The most distinctive residue of this site on bacterial ketosteroid isomerase was a loop valine, surrounded in the starting model by side chains from both chains of an antibody Fv.

Target sequence: MARTAAELAFERHVAAIHSGNREAFLSNFAEDAIVEDPVGPSPLDPSGQGHHGRTAIAAFWDKVIGPGAVRFEIDRAYACGNEIANVGTIYNELPDTVGEIAAHGVFVYRVNLEGKLVSLKAYWDYETTMSGG

Starting design: VH: DVQLQESGPSLVKPSQTLSLTCSVTGDLDFYNHWSWIRKFPGNRLEYMGYVLYSGRTYYNPSLKSRISITRDTSKNQYYLDLNSVTTEDTATYYCANFFLSYWGQGTLVTVSA VL: DIVLTQSPATLSVTPGNSVSLSCRASQSVGRKLHWYQQKSHESPRLLIKFASKSISGIPSRFSGSGSGTDFTLSINSVETEDFGMYFCQQNEEKPPTFGGGTKLEIK

Computed backbone of the complex, before any changes:
């Protein structure tokens, strides 16, 4: 079966993160894209409104993704229409500390007709993740 | 860089509450959560618990209901209360970040009549 | 609670020689075993994370190895500033626990 635009966008997203390539990461998003990671209010997004547009998404990269060593472990993926829902864990090993964040959850990516990401919704619970559970 | 400083009394009487403050300064990240650890005479270290930025806590079961860890995020201060102390609570008390990579200098608290 | 047993309790060494410090866990901690140094009148300092990973600013003579239940901290060519206490710490399960320590002292 041919892979969908959403599957390909997810693969490019993961590759950019694994290689630490900030510009590739940003170029995978539409200019008006929204990243919610995690969805809802949290210390990473106090308003819970998401990171709107490439400028805010770049700030999120510079603060959260870029400094760490992020790794995806996807157990199952469901590509439907212009979206892909990934069930699994995103790990982030923090620099110069014993910290590793293991965010168990569901990660939903949606693309536009050009195959660019317009929405990323990461469903994981901040408090449970910080408390190890 | 993050700096942590413990403060509070150095002497507490048995049955009283031991109360300490951790003051945090420097370049805080969004993983702004803090722990308390103590070191007994003889070099045994015991993890006491943490408080998350939200106020949610974890306490070592060994301390049961005697321990309370709270915070004042407007002052970047984190507090330890240990109730009903005995001489066995004599230790050097440290605050540290959640991941135990930044530690305060420690404060010796002696529990004695 | 996961018990960490460190050996030896005291290790006397002449500066310039190399040493190995042992930490054994009562059950597997995977790679979530970390090493700290505490010199007299100082707070603990993180030396090695996740069994074998380096920390910025720590001399390369410090290295770690192991996984599961058996872990080793190695110090190649011990220097006079290395004398003090060494603790292992696990954060695989709550509560995090520490080993009883190894005192590294001048022979």
């Amino acid at each position: 079966m041919a892979r969908t635009a959403a599957e390909l966008a997810f693969e490019r997203h993961v590759a950019a993160i694994h290689s630490g390539n900030r510009e590739a990461f940003l170029s995978n998003f539409a200019e008006d894209a929204i990243v919610e990671d995690p969805v809802g209010p949290s210390p990473l997004d106090p308003s819970g409104q998401g990171h709107h547009g490439r400028t805010a998404i770049a700030a999120f990269w510079d603060k959260v993704i870029g400094p760490g060593a992020v790794r995806f472990e996807i157990d199952r993926a469901y590509a439907c229409g212009n979206e892909i829902a990934n069930v699994g864990t995103i790990y982030n090993e923090l620099p110069d500390t014993v910290g590793e964040i293991a965010a168990h959850g569901v990660f939903v990516y949606r693309v536009n007709l050009e195959g660019k990401l317009v929405s990323l919704k990461a469903y994981w619970d901040y408090e449970t993740t910080m408390s190890g559970g | 860089d993050v700096q942590l400083q413990e403060s509070g009394p150095s002497l507490v009487k048995p049955s009283q509450t031991l109360s300490l403050t951790c003051s945090v300064t420097g370049d805080l990240d969004f993983y702004n959560h803090w722990s308390w650890i103590r070191k007994f005479p003889g070099n045994r270290l015991e993890y006491m618990g943490y408080v998350l930025y939200s106020g949610r806590t974890y306490y070592n079961p060994s301390l049961k209901s005697r321990i309370s860890i709270t915070r004042d995020t407007s002052k970047n201060q984190y507090y330890l209360d240990l109730n009903s102390v005995t001489t066995e609570d004599t230790a050097t008390y440290y605050c540290a970040n959640f991941f135990l990579s930044y530690w305060g200098q420690g404060t010796l608290v002696t529990v004695s009549a | 609670d996961i018990v960490l047993t460190q050996s030896p309790a005291t290790l006397s060494v002449t500066p310039g020689n190399s040493v190995s410090l042992s930490c054994r866990a009562s059950q597997s901690v995977g790679r979530k075993l970390h090493w700290y140094q505490q010199k007299s009148h100082e707070s603990p300092r993180l030396l090695i994370k996740f069994a074998s990973k380096s920390i910025s600013g720590i001399p390369s003579r410090f290295s770690g190895s192991g996984s599961g239940t058996d872990f080793t901290l190695s110090i190649n060519s011990v220097e006079t500033e290395d004398f003090g206490m060494y603790f292992c710490q696990q954060n695989e399960e709550k509560p995090p626990t520490f080993g009883g320590g190894t005192k590294l002292e001048i022979k």

That valine, V98, lay in a stretch bearing three acids, E93, D96 and E100. The antibody also reached a patch formed by L44, K63 and V64, and the helical segment from Y126 to S131.

Antibody residues are marked HC (heavy chain) or LC (light chain) and numbered sequentially along each chain; unmarked residues are the target's. Every structure and binding outcome here was predicted by computer, and none came from an assay. Each step mutated the reference, the best design up to that point.

## Step 1: LC K94P

LC K94, in CDR-L3, hydrogen-bonded to the backbone of S131. With proline there, the predicted interface was worse than that of the reference, and the mutation was dropped. Proline made no steady target contact. It has neither lysine's reach nor a hydrogen-bond donor, which probably explained the loss.

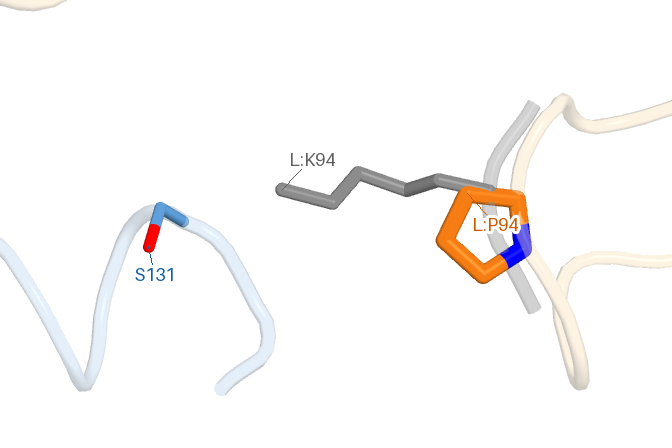
LC K94P beside S131, with the old side chain gray, the new one orange and target residues blue. Throughout, dashed lines are the polar contacts of just the one model drawn; only those that persist from model to model count as bonds in the text.

## Step 2: HC Y50G

HC Y50, in CDR-H2, packed against S131. The computed effect of glycine on binding was unfavorable, so tyrosine stayed. Glycine had no lasting contact with the target, although HC L52 now touched E127. Removing the ring likely left a gap beside the helix.

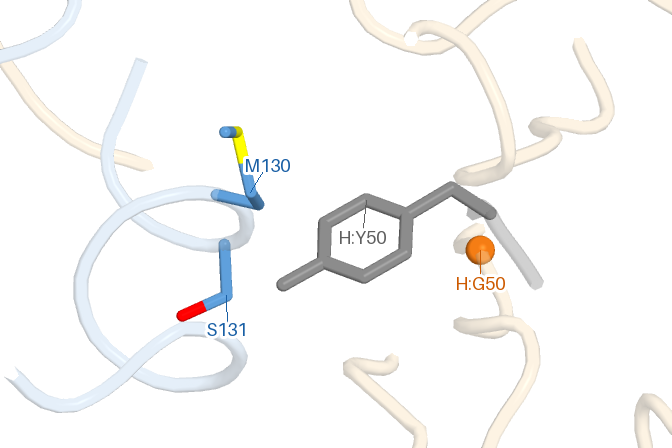
HC Y50G near M130 and S131.

## Step 3: HC F30Y + LC K53Q

HC F30, in CDR-H1, rested on L44, K63 and V64, while LC K53, in CDR-L2, packed on E93 and formed a salt bridge with it. With both mutations, the modelled complex seemed far more loosely bound, and neither was kept. No reliable pose emerged. Glutamine cannot supply the charge for that salt bridge, but this step could not separate the two changes.

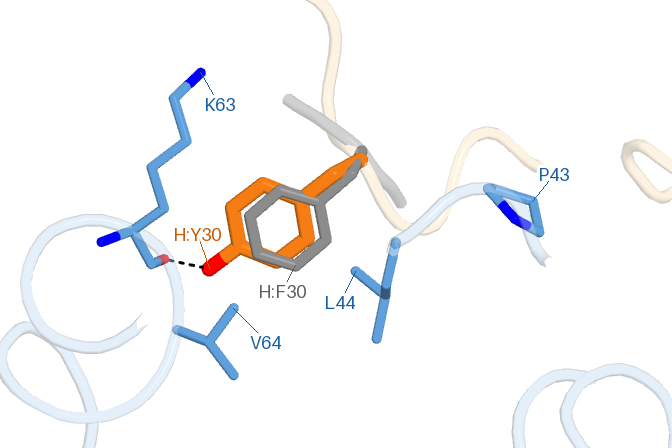
HC F30Y with P43, L44, K63 and V64.

## Step 4: HC F99L

HC F99, in CDR-H3, lay against L94, V98 and G99. The predicted grip of the leucine variant loosened sharply, and it was discarded. The antibody could no longer be placed with confidence. Leucine is also hydrophobic, so the loop probably needed the broad, flat face of the ring.

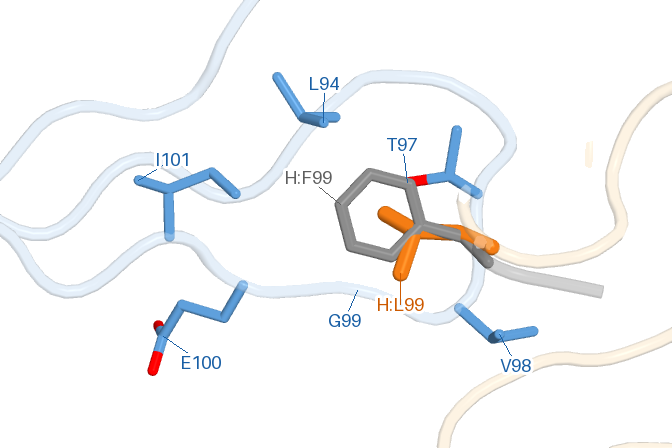
HC F99L among L94, T97, V98, G99, E100 and I101.

## Step 5: HC F30E

This step put an acid in place of the ring covering L44, K63 and V64. The computed interface came out worse, leaving the reference unchanged. Glutamate touched only K63, with no salt bridge. HC H33 lost its hydrogen bond to Y126, while HC F98 gained contact with S131. Despite its lysine, the patch seemed to favor nonpolar coverage over an opposite charge.

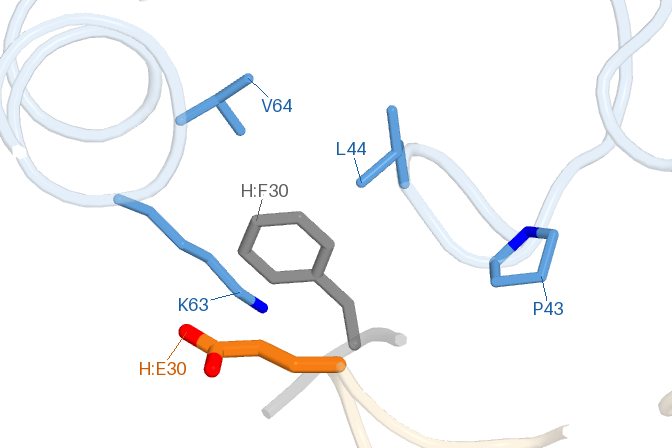
HC F30E facing P43, L44, K63 and V64.

## Step 6: HC F30Y + HC S101N

HC F30 still sat on the L44 patch, and HC S101, in CDR-H3, packed on T97 and hydrogen-bonded to it. The pair's predicted effect on binding was favorable, and this design became the reference.

Tyrosine kept the ring's contacts and added a hydrogen bond to the L44 backbone; asparagine packed on T97 without serine's bond. HC Y31 gained contact with L44 and Y126, and HC F99 with T97, while HC R56 left E127. Neither mutation could be credited alone, but tyrosine was evidently acceptable here, which cast suspicion on LC K53Q in step 3.

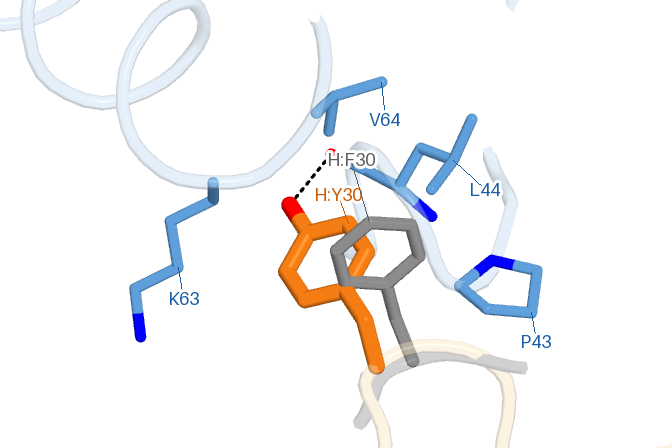
HC F30Y against P43, L44, K63 and V64.

## Step 7: HC F98I + LC K49Y

HC F98, in CDR-H3, only grazed M130. The framework residue LC K49 formed a salt bridge with E93 and a hydrogen bond to the L94 backbone. The doubly mutated complex seemed much more loosely bound in the prediction and was set aside. Its pose was too uncertain to interpret. Tyrosine may have crowded the loop, or isoleucine's branching may have disturbed CDR-H3.

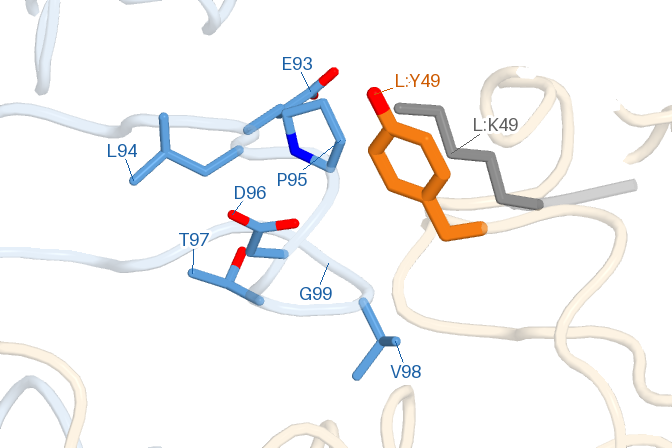
LC K49Y alongside the target stretch from E93 to G99.

## Step 8: LC S56L

LC S56, in CDR-L2, held D96 through hydrogen bonds from both backbone and side chain. With leucine, the modelled grip weakened greatly, so serine was retained. No dependable pose was found. Replacing a small hydroxyl with hydrocarbon probably deprived the carboxylate of a partner and crowded it as well.

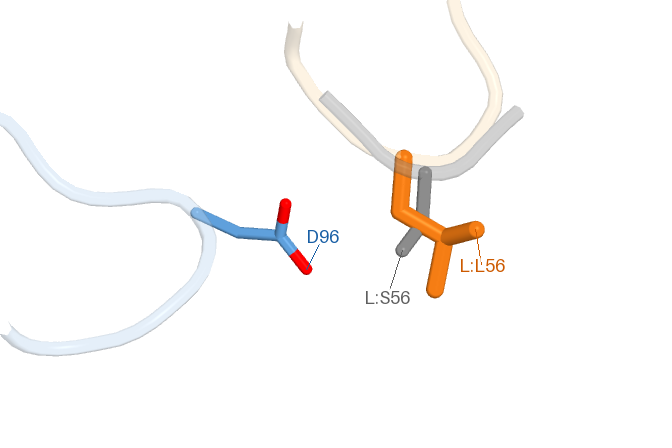
LC S56L next to D96.

## Step 9: HC Y30R

HC Y30 packed on L44, K63 and V64 and hydrogen-bonded to the L44 backbone. The predicted interface with arginine was far worse than the reference's, and tyrosine remained. The variant had no convincing pose. Arginine might have repelled K63, but since glutamate also fared poorly, losing the ring was the likelier common cause.

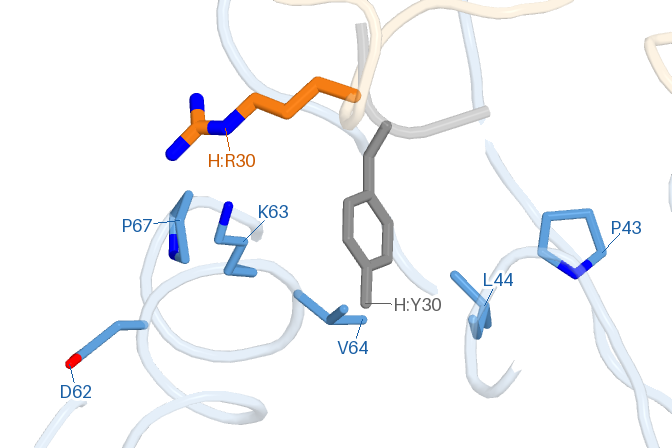
HC Y30R, laid onto the earlier design's pose, with P43, L44, D62, K63, V64 and P67.

## Step 10: HC Y31N + HC F99Y

HC Y31, in CDR-H1, touched L44, L94, I101, Y126 and M130, while HC F99 touched L94, T97 and G99. The computed effect on binding was strongly unfavorable, and both mutations were dropped. The pose became unreliable. Each change brought a polar group toward largely nonpolar surroundings near L94, so either could have been responsible.

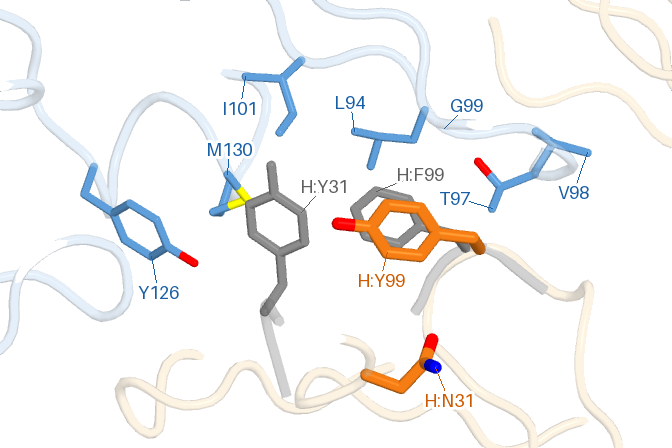
HC Y31N + HC F99Y, laid onto the earlier design's pose, with L94, T97, V98, G99, I101, Y126 and M130.

## Step 11: HC F98L

HC F98 made only marginal contact with M130. With leucine, the modelled complex seemed more tightly bound, and it became the new reference. Leucine likewise just brushed M130. HC Y30 traded its hydrogen bond to L44 for one between its own backbone and Y126, and HC Y31 lost contact with L44 and Y126. These contacts did not clearly explain the gain.

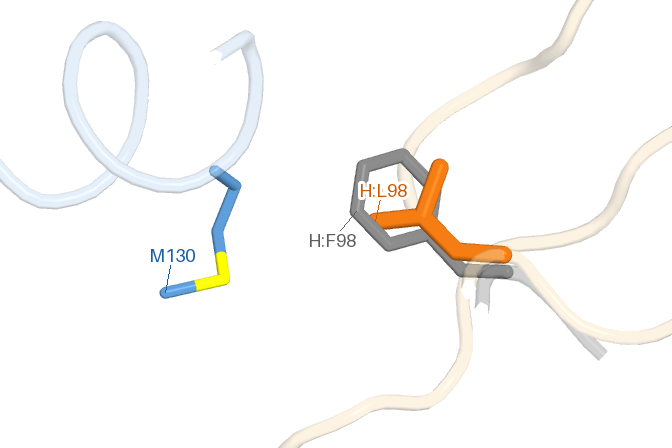
HC F98L near M130.

## Step 12: LC I55V

LC I55, in CDR-L2, packed against D96. The valine variant's predicted grip neither tightened nor loosened appreciably, so the reference kept isoleucine. Valine made the same contact, suggesting that the extra methyl group contributed little.

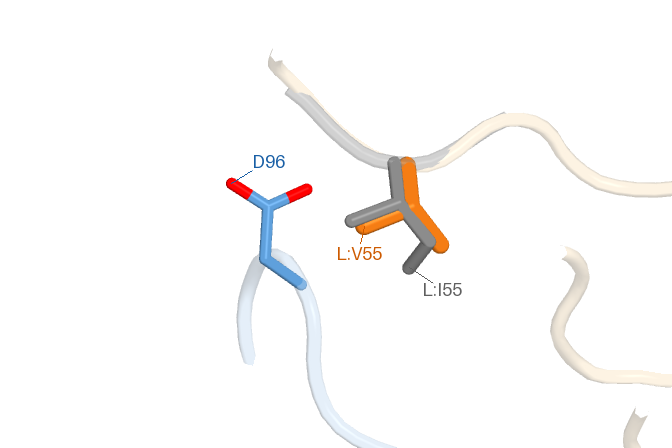
LC I55V beside D96.

## Step 13: HC N101A + LC F50T

HC N101 packed on T97 and by now hydrogen-bonded to the D96 backbone. LC F50, in CDR-L2, covered E93 and V98. The computed interface was much worse, and the pair was rejected. No trustworthy pose remained. The mutations removed a polar side chain and a ring from the same target loop, and their costs could not be told apart.

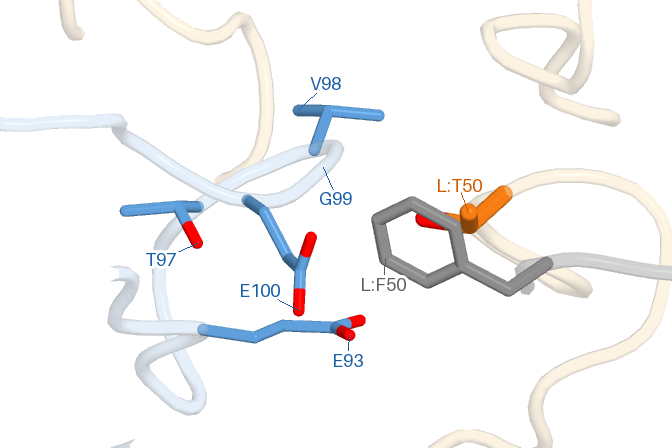
LC F50T with E93, T97, V98, G99 and E100.

## Step 14: LC F50L

Here the ring over E93 and V98 was replaced on its own. The predicted effect on binding was again strongly unfavorable, and phenylalanine stayed. The antibody found no confident placement. As at HC F99, hydrophobicity alone seemed insufficient, and losing this ring could have accounted for step 13 too.

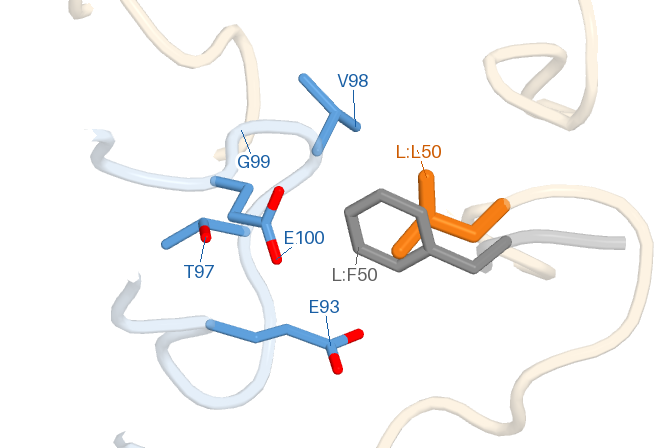
LC F50L with E93, T97, V98, G99 and E100.

## Step 15: LC K49I + LC I55V

LC K49 bonded to E93 and the L94 backbone, and LC I55 rested on D96. With both mutations, the complex seemed more tightly bound in the model and took over as the reference.

Isoleucine at LC 49 packed on D96 and T97, and valine stayed on D96. LC K32 gained a salt bridge with E100, LC F50 reached E100 too, and LC K53 stopped packing on E93. Because LC I55V alone had been neutral, LC K49I probably drove the gain. Compact packing apparently outweighed one salt bridge, perhaps because LC K53 still paired with E93.

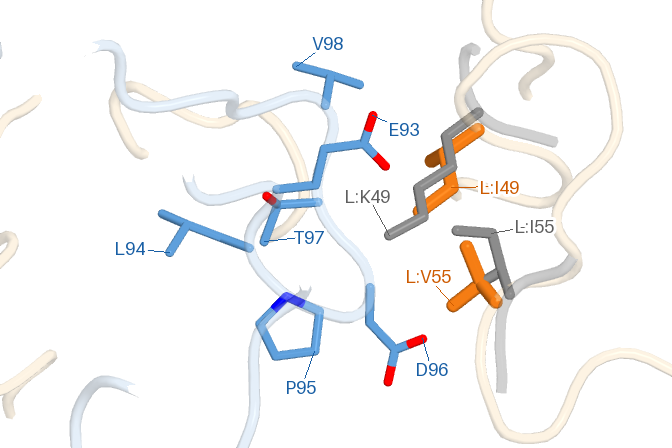
LC K49I + LC I55V along the target stretch from E93 to V98.

## Step 16: HC Y31L

HC Y31 now contacted L94 and M130. The leucine variant's predicted grip tightened, and the mutation was kept. Leucine touched only L94, while HC D29 gained packing against K63. A smaller nonpolar side chain may have let CDR-H1 settle better, though the contacts left the reason uncertain.

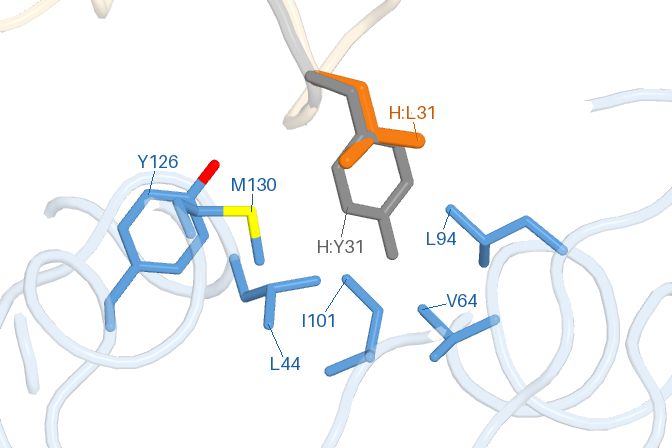
HC Y31L amid L44, V64, L94, I101, Y126 and M130.

## The final design and its target

The design from step 16 was the best overall, with a confidently modelled interface and far better predicted binding than the start. It carried HC F30Y + HC Y31L + HC F98L + HC S101N + LC K49I + LC I55V.

Final design: VH: DVQLQESGPSLVKPSQTLSLTCSVTGDLDYLNHWSWIRKFPGNRLEYMGYVLYSGRTYYNPSLKSRISITRDTSKNQYYLDLNSVTTEDTATYYCANLFLNYWGQGTLVTVSA VL: DIVLTQSPATLSVTPGNSVSLSCRASQSVGRKLHWYQQKSHESPRLLIIFASKSVSGIPSRFSGSGSGTDFTLSINSVETEDFGMYFCQQNEEKPPTFGGGTKLEIK

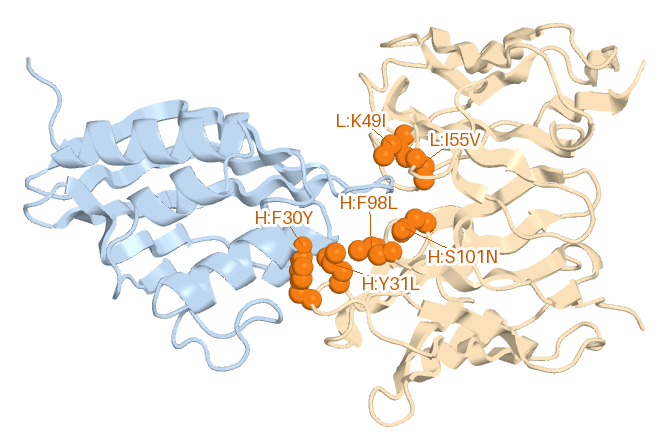
The whole final complex, with the target pale blue, the binder pale orange and side chains that differ from the start as orange spheres.

Above all, the predictions favored enclosing the loop around V98, with phenylalanine at both HC 99 and LC 50. Along its acidic edge they favored the small hydroxyl of LC S56 at D96, compact hydrocarbon at LC 49, and either isoleucine or valine at LC 55. The best model paired E93 with LC R31 and LC K53, and E100 with LC K32, though none of these was tested alone.

Elsewhere they favored an aromatic ring at HC 30 over L44, K63 and V64, and leucine at HC 31 and HC 98. Near S131 they preferred keeping the ring of HC Y50 and the hydrogen bond of LC K94. They argued against either charge at HC 30, hydrophobic bulk at LC 56, and exchanging either loop-facing phenylalanine for leucine.